Tuning an antibody Fv against an RNA-binding S4 domain protein

The starting design is an antibody Fv, a VH chain paired with a VL chain, for which the predictions find no reliable position on its target, an RNA-binding S4 domain protein from Eubacteriales. Every structure and outcome described here is computed, and none has been measured.

Target: MAEPIEIQTPFIKLEQLLKLAGAFPTGGGCKEAIQSGQVQVNGAVCLLRGKKLHPGDQVTCGGHIWQVITP

Starting design: VH: EVQLVESGGGLVQPGGSLRLSCAASGYTLSYHWIHWVRQAPGKGLEWIGGIRSSSGSTIFSPKFKGRFTISADTSKNTAYLQMNSLRAEDTAVYYCARQARFFSLGYWGQGTLVTVSS VL: DIQMTQSPSSLSASVGDRVTITCRASSSLSDNDLHWYQQKPGKAPKLLIYSASRLQSGVPSRFSGSRSGTDFTLTISSLQPEDFATYYCQQSDKGWTFGQGTKVEIK

Co-folded model of the target and the binder:
Amino acid sequence: MAEPIEIQTPFIKLEQLLKLAGAFPTGGGCKEAIQSGQVQVNGAVCLLRGKKLHPGDQVTCGGHIWQVITP
Amino acid sequence: EVQLVESGGGLVQPGGSLRLSCAASGYTLSYHWIHWVRQAPGKGLEWIGGIRSSSGSTIFSPKFKGRFTISADTSKNTAYLQMNSLRAEDTAVYYCARQARFFSLGYWGQGTLVTVSS
Amino acid sequence: DIQMTQSPSSLSASVGDRVTITCRASSSLSDNDLHWYQQKPGKAPKLLIYSASRLQSGVPSRFSGSRSGTDFTLTISSLQPEDFATYYCQQSDKGWTFGQGTKVEIK
């Protein structure tokens, strides 16, 4: 079941989504997870910390799913 | 509202063990990191470690790895700190706190006192 | 590990004073993963500033945070009676480390 993450902007960058969602306990953890291939965007591995996510996009990491939504 | 309530503190002899509980309400525990922080009398804050129960992931300060363990029971919306081989220097108020945005600690319990003394 | 050194360890100030507290990281943090907390006697800490300079909801605007290199600063622009407390910084870049605290007392 995907956890909704509401954004007030047209997009959010992948690393910022992980920080907002509390996916990891440290900033180094977020960076390492993305750069080591632990994070998928819409089912595909994404290595880009700055990947733009829009409403409807899904992020998967460690068995958790977040979905970006509008207000 | 988000609330965290610690319990299980008390007097224990050196070498003993104690399990602290952190009961959460107003949110689902499994989606958030919960951290344990202690404060010895008259001293500063000291981070122990944390858990995210949905993934089973833990993180620990190197100082406490091996003697302390952290677990959670999602059916009870509760996190636990198991402390073994307690020493006098482990005497402190123990807080649980929920991680908020950008790795900060936005919600804290009231703390529970652990006293390790003969 | 990253050590956080706060200065000063304590200070005395009057209501209305501008107060500045500094935390220095022992090595450069890769991002602004530093936070400030206020703690009054017998109470749990309260988050004031997160991500170096972002004000937590419900915290008065007289509190602000900034960064210069490895130095992070908490400023109280005009000290109020309720601001007499101990302040802690905390980094969350590589593990978690609190500074030793700065006690702000009535002059």

Residues are numbered sequentially along each chain, not by an antibody scheme. Each variant is made from the template, the best design so far, and compared with it.

Problem 1. VH Ser54 lies in CDR-H2 and, like the rest of the undocked Fv, has no assignable contacts. What does S54T do?

Solution. The ranking hardly moves, and the template stays. Threonine keeps the hydroxyl and adds a methyl group, and the Fv remains unplaced.

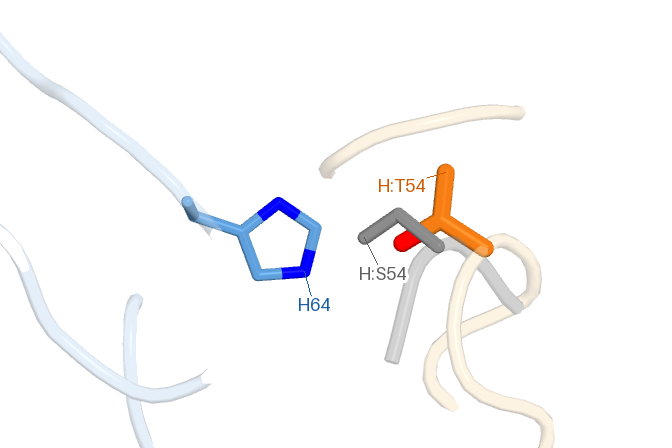
VH S54T near target His64, with the old side chain gray, the new one orange and the target's residues blue. Only one of the repeated predictions is pictured each time, with dashes for its possible hydrogen bonds; only those that persist from model to model count as bonds in the text.

Problem 2. How do VL S92L and D93R, neighbors in CDR-L3, fare together?

Solution. The variant ranks lower and is dropped. It adds bulk and reverses a charge, but with no dependable pose, contacts cannot explain the decline.

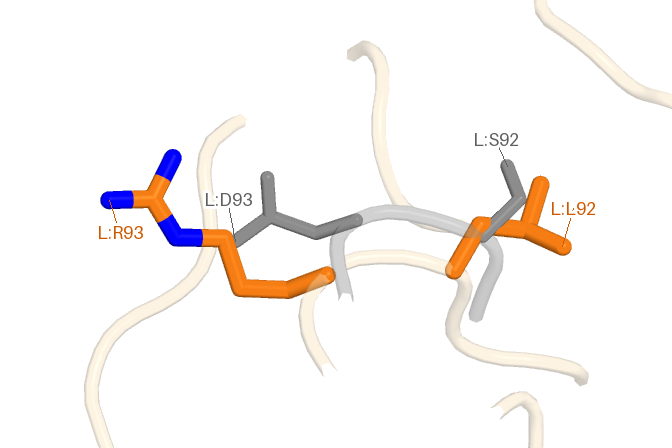
VL S92L and D93R, with the old binder laid onto the new pose and no target residue near enough to draw.

Problem 3. What follows from VH S57D in CDR-H2, VL D33V in CDR-L1 and VL W96I in CDR-L3?

Solution. The variant ranks about level and is not kept. Moving a negative charge from VL to VH and removing an aromatic ring leaves the docking uncertain.

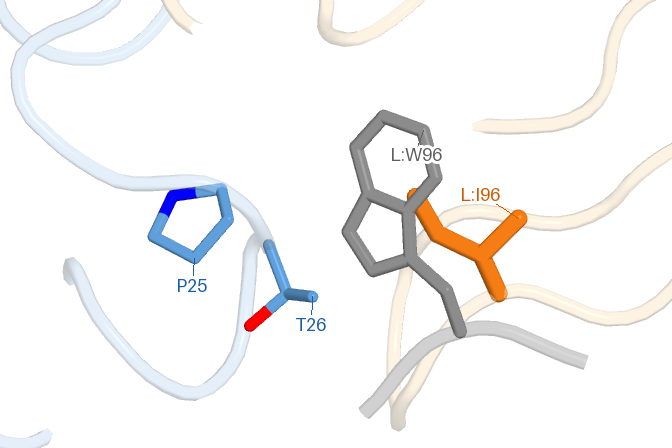
VL W96I with target Pro25 and Thr26.

Problem 4. VL D33R and D93L remove acids from CDR-L1 and CDR-L3. How does this compare?

Solution. It ranks lower and is discarded. The light chain becomes more positive, as in the other variant that replaced Asp93, but there is no trustworthy interface to show whether that matters.

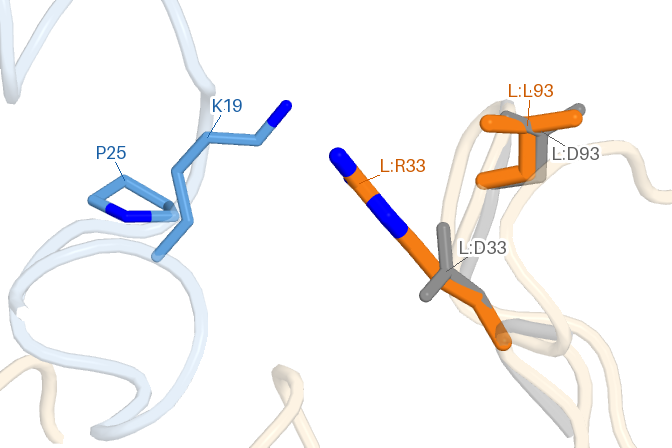
VL D33R and D93L with target Lys19 and Pro25, the old binder laid onto the new pose.

Problem 5. VH Y31K and W33M take aromatic rings out of CDR-H1, while VH S54D adds an acid to CDR-H2. What happens?

Solution. This variant also ranks below the template. It has no settled pose, and the mutations cannot be judged separately.

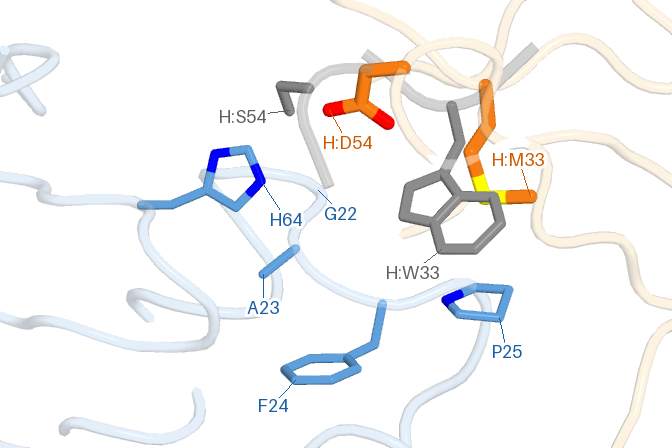
VH W33M and S54D with target Gly22, Ala23, Phe24, Pro25 and His64.

Problem 6. What is the effect of placing amides in CDR-H2 and CDR-L1 with VH S55N and VL D31Q?

Solution. The rank is essentially unchanged, as is the template. Amides can both donate and accept hydrogen bonds, but these do not fix the Fv in place.

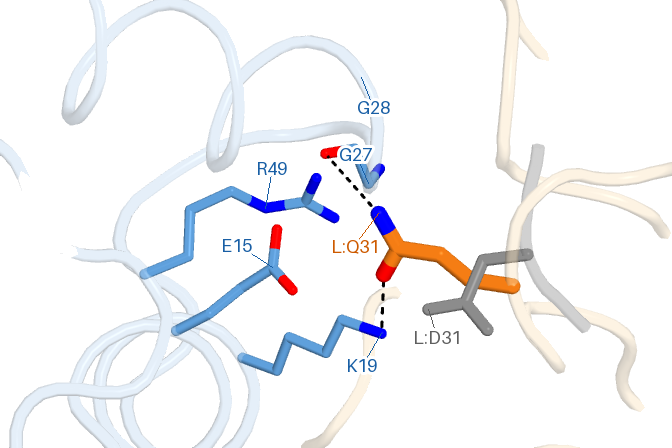
VL D31Q with target Glu15, Lys19, Gly27, Gly28 and Arg49.

Problem 7. How does the Fv respond to small hydroxyl side chains, VL D31T in CDR-L1 and G95S in CDR-L3?

Solution. It ranks much as before and still lacks a clear docking site. Neither mutation is carried forward.

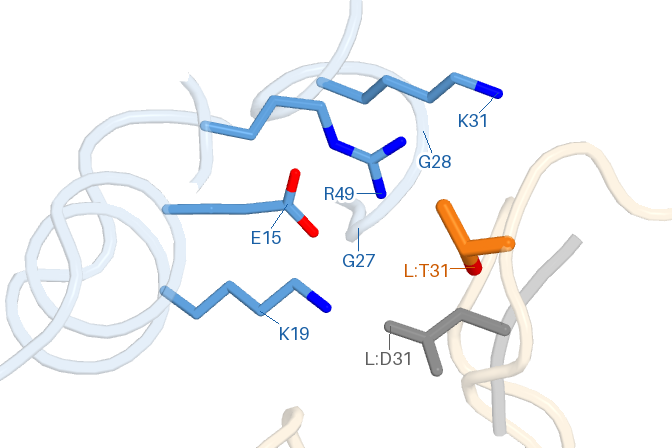
VL D31T with target Glu15, Lys19, Gly27, Gly28, Lys31 and Arg49.

Problem 8. VL S92G removes a side chain from CDR-L3. What results?

Solution. The variant ties roughly with the template, which stays. Glycine allows the backbone more freedom, but no reliable pose emerges.

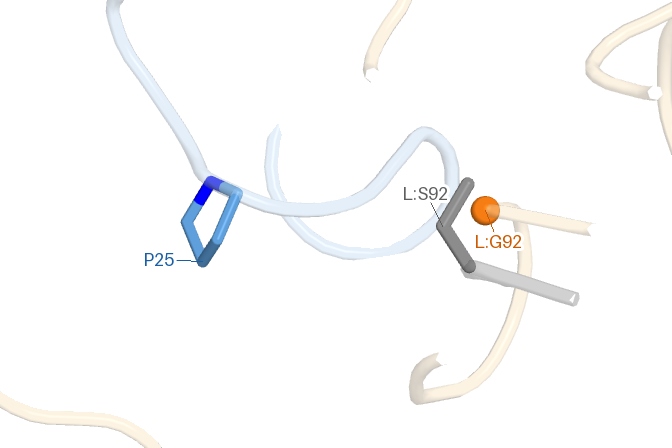
VL S92G with target Pro25.

Problem 9. VH R101G and F103L shrink side chains in CDR-H3, and VL S30D adds an acid to CDR-L1. None of the old residues has an established contact. How does the variant rank?

Solution. It ranks far higher, docks in a defined pose and becomes the template. VH Gly101 grazes the target's helical Lys19 and Leu20, and VH Leu103 rests against target Lys19 and the loop residue Thr26. VL Asp30 forms salt bridges with target Lys31 and Arg49, although it also lies near the like-charged Glu15.

Removing a long, positive arginine may let CDR-H3 approach Lys19, while the new acid complements a basic patch. The mutations arrive together, so they share the credit.

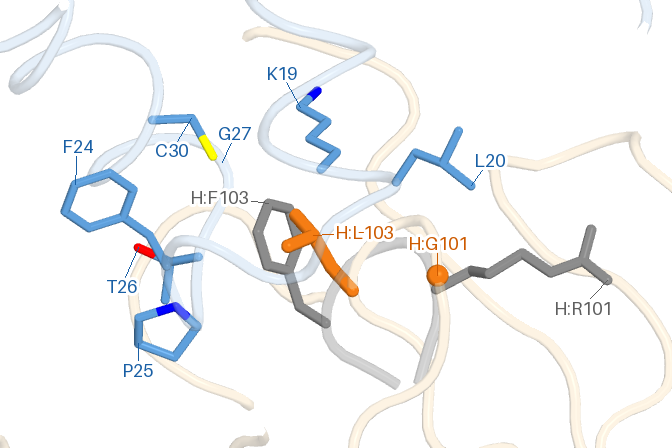
VH F103L and R101G with target Lys19, Leu20, Phe24, Pro25, Thr26, Gly27 and Cys30.

Problem 10. VH Gly101 skims target Lys19 and Leu20, and VH Leu103 packs against Lys19 and Thr26. What do G101Q and L103T do?

Solution. The variant is predicted to bind much more weakly and is dropped. Gln101 makes only the same glancing contact, and Thr103 lies against target Pro25 and Thr26 without reaching Lys19. VH Arg52 loses its hydrogen bond to the target's Ala23 backbone, VL Asp30 its salt bridge to Arg49, and VL Asp31 its hydrogen bond to Gln16. Such scattered losses suggest that CDR-H3 helps seat both chains.

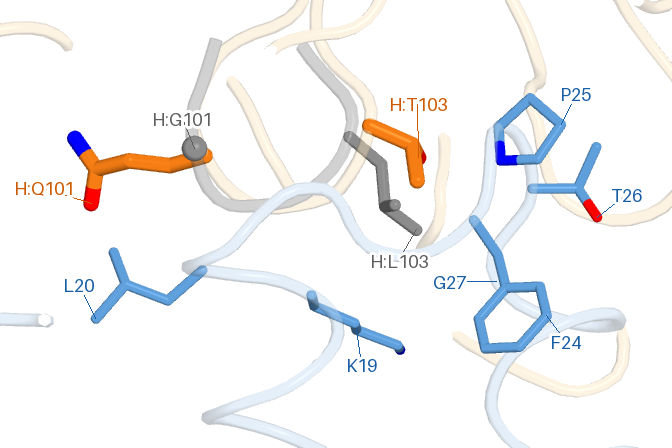
VH L103T and G101Q with target Lys19, Leu20, Phe24, Pro25, Thr26 and Gly27.

Problem 11. Neither VH Ile34 in CDR-H1 nor VH Ser54 touches the target consistently. What comes of I34L and S54N?

Solution. The pair ranks higher and enters the template. Leu34 stays out of contact, while Asn54 just reaches His64 on a target strand. An amide is a plausible partner for histidine, but so faint a contact explains little, and Leu34 could be acting indirectly.

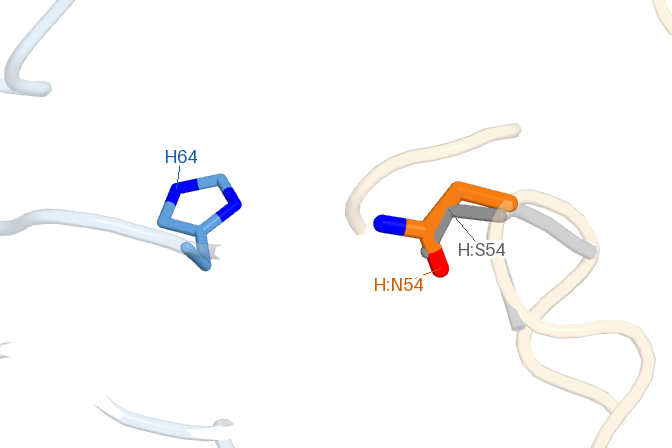
VH S54N with target His64.

Problem 12. VH Ile59 in CDR-H2 packs against target Pro25, and VH Gln99 in CDR-H3 hydrogen-bonds to the backbone of target Phe24. How do I59V and Q99V fare?

Solution. Predicted binding is weaker, so the template stands. Val59 still meets Pro25, but Val99 has no polar group for the backbone and loses contact. That missing bond is the likeliest cost, though the shorter Val59 may contribute. New packing of VH Trp33 on target Gly22 and VL Asp30 on Lys31 does not compensate.

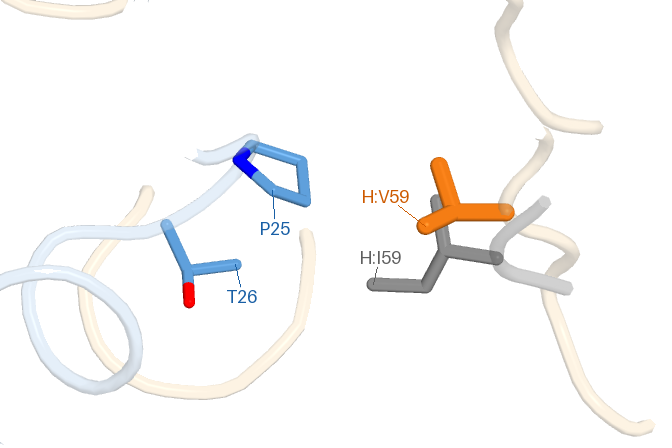
VH I59V with target Pro25 and Thr26.

Problem 13. VH Arg52 in CDR-H2 bonds to the target's Ala23 backbone, VH Leu103 contacts Lys19 and Thr26, and VL Asp93 bonds to the Gly28 backbone. What if all become aromatic, through VH R52F, VH L103F and VL D93Y?

Solution. The variant ranks far lower and is set aside. Phe52 cannot replace arginine's hydrogen bond and loses contact. Phe103 spreads over target Lys19, Phe24 through Gly27, and Cys30. Tyr93 packs against target Gly27 and Gly28, keeping only the main-chain bond to Gly28.

VH Trp33 gains a bond to the Ala23 backbone and VL Asp30 moves clear of Glu15, but VH Phe102 leaves Gln16. The extra packing apparently does not repay the lost side-chain bonds, and the rings may disturb the fit.

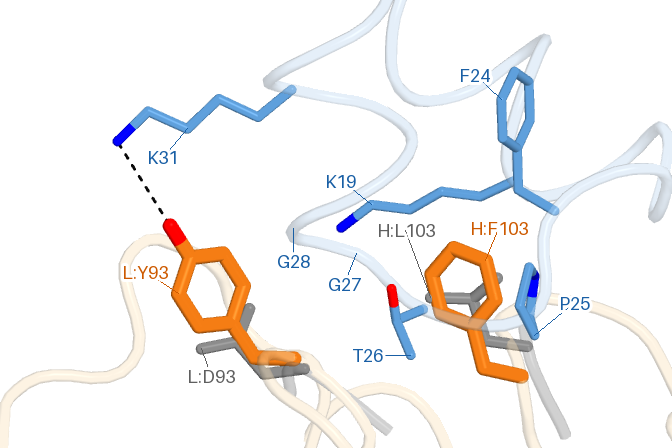
VH L103F and VL D93Y with target Lys19, Phe24, Pro25, Thr26, Gly27, Gly28 and Lys31.

Problem 14. VH Trp33 covers target Phe24 and Pro25, VH Gln99 bonds to the Phe24 backbone, and VH Gly101 brushes Lys19 and Leu20. What do W33S, Q99M and G101D produce?

Solution. The Fv ranks far lower, docks differently and is not kept. Ser33 scarcely reaches target Leu20, and Met99 packs against it. Asp101 lies along target Ile7, Gln8 and Thr9, hydrogen-bonding to the latter two. Losing both the ring and the amide probably releases the Phe24–Pro25 loop, though the acid may also favor the move.

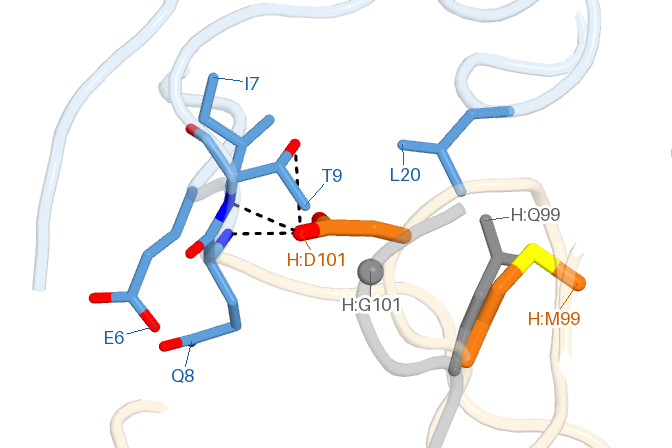
VH G101D and Q99M with target Glu6, Ile7, Gln8, Thr9 and Leu20, the old binder laid onto the new pose.

Problem 15. VL Asp30 pairs with target Lys31 and Arg49 near Glu15, and VL Asp93 bonds to the Gly28 backbone. How do D30W and D93Y compare?

Solution. They rank lower, leaving the template unchanged. Trp30 makes no lasting contact, and Tyr93 again packs against Gly27 and Gly28 with only its main-chain bond intact. VL Asp31 picks up target Arg49 but gives up Gln16. The salt bridges of Asp30 seem to be worth more than relief from Glu15, although Tyr93 may share the blame.

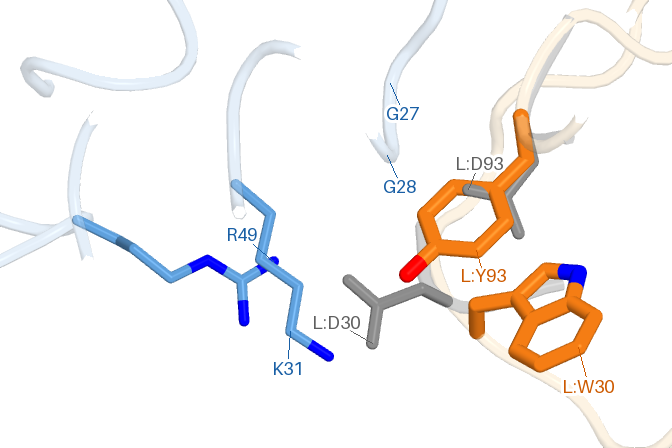
VL D93Y and D30W with target Gly27, Gly28, Lys31 and Arg49.

Problem 16. VL Trp96 hydrogen-bonds to the backbone of target Pro25. What does W96T do by itself?

Solution. The variant is predicted to bind more tightly and becomes the template. Thr96 only brushes target Pro25 and Thr26. The tryptophan's bond is gone, as is the side-chain bond from VL Asp93 to Gly28, while VH Trp33 gains one to the Ala23 backbone.

The contacts alone do not explain the gain, but a smaller residue may let the target loop settle between the chains. The earlier W96I came with other mutations in an undocked Fv, so it hardly tests this idea.

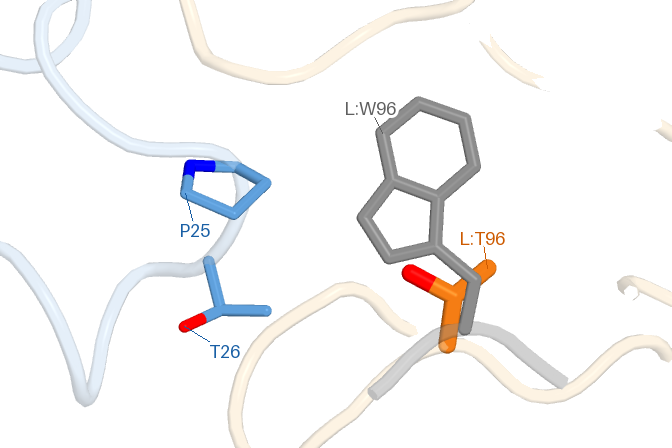
VL W96T with target Pro25 and Thr26.

Problem 17. VH Tyr31 has no steady contact, VH Ile59 packs against target Pro25, and VL Ser92 bonds main chain to main chain with target Gly27. What follows from VH Y31E, VH I59V and VL S92Y?

Solution. Predicted binding is much weaker, and the variant is dropped. Glu31 stays out of contact, Val59 and Tyr92 keep their predecessors' contacts, and VH Trp33 loses its bond to Ala23. So little change leaves the large decline mostly unexplained. Crowding by Tyr92 or looser packing by Val59 is possible.

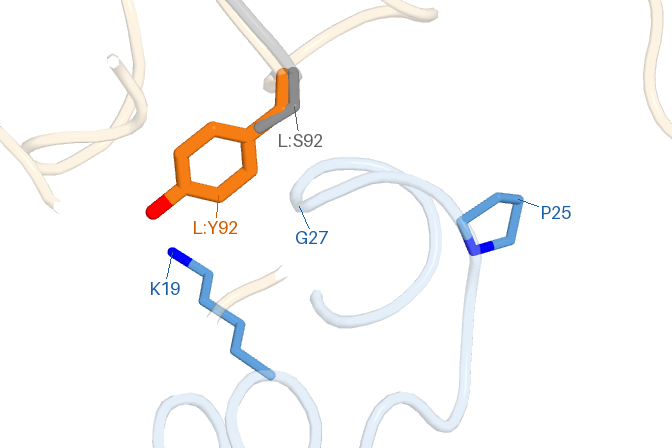
VL S92Y with target Lys19, Pro25 and Gly27.

Problem 18. VH Leu103 packs against target Lys19 and Thr26. VL Asp30 pairs with Lys31 and Arg49, while VL Asp31 pairs with Lys19 and bonds to Gln16, both acids lying near target Glu15. What do VH L103Q, VL D30S and VL D31S do?

Solution. The variant ranks far lower and is not adopted. Gln103 leaves Lys19 for Pro25 and Thr26 and bonds to the Gly27 backbone. Ser30 loses contact, Ser31 offers Lys19 only a hydrogen bond, and VH Tyr31 newly packs against target His64. Neutral serines probably sacrifice more attraction than they remove repulsion, and losing leucine's nonpolar contact with Lys19 may add to the cost.

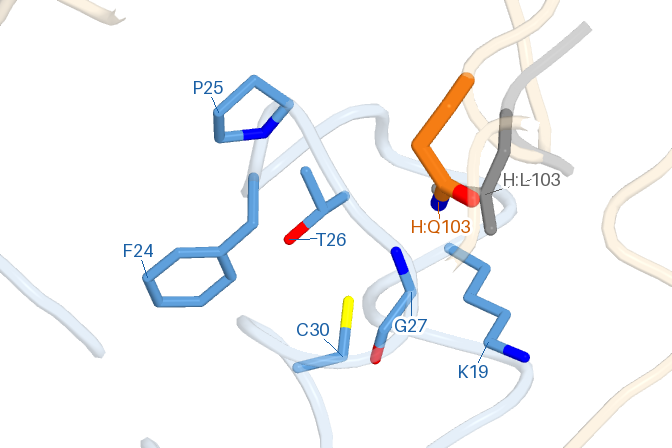
VH L103Q with target Lys19, Phe24, Pro25, Thr26, Gly27 and Cys30.

The best design overall is the variant from Problem 16, carrying VH I34L, S54N, R101G and F103L with VL S30D and W96T. It ranks far above the start, and its interface is predicted with confidence.

Final design: VH: EVQLVESGGGLVQPGGSLRLSCAASGYTLSYHWLHWVRQAPGKGLEWIGGIRSNSGSTIFSPKFKGRFTISADTSKNTAYLQMNSLRAEDTAVYYCARQAGFLSLGYWGQGTLVTVSS VL: DIQMTQSPSSLSASVGDRVTITCRASSSLDDNDLHWYQQKPGKAPKLLIYSASRLQSGVPSRFSGSRSGTDFTLTISSLQPEDFATYYCQQSDKGTTFGQGTKVEIK

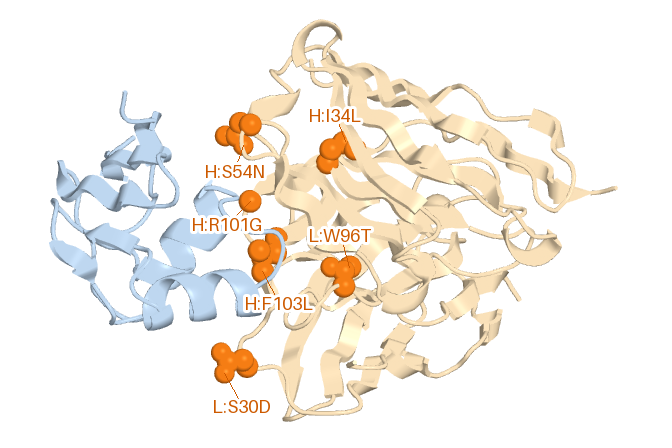
The whole final complex, with the target pale blue, the binder pale orange and side chains that differ from the start as orange spheres.

The predictions favor acids in CDR-L1 facing the target's basic residues, even with Glu15 nearby. VL Asp30 pairs with Lys31 and Arg49, and VL Asp31 and Asp33 with Lys19. They also favor nonpolar packing from CDR-H3, with VH Phe102 against target Gln16, Lys19 and Leu20, and VH Leu103 against Lys19 and Thr26, beside a minimal Gly101.

Along the target's Ala23–Gly28 stretch, the modelled interface relies on partners for the backbone: VH Trp33 and Arg52 for Ala23, VH Gln99 for Phe24, and the main chain of VL Ser92 and Asp93 for Gly27 and Gly28. VH Trp33 and Ile59 cover Pro25, and the amide of VH Asn54 hydrogen-bonds to target His64.

At VL 96 the predictions prefer threonine to tryptophan. They disfavor variants that strip the CDR-L1 acids, make VH 52 or 99 nonpolar, replace VH Trp33, Ile59, Gly101 or Leu103, or put bulky residues at VL 92 or 93. Those mutations were tested in combination, so each individual preference remains an inference.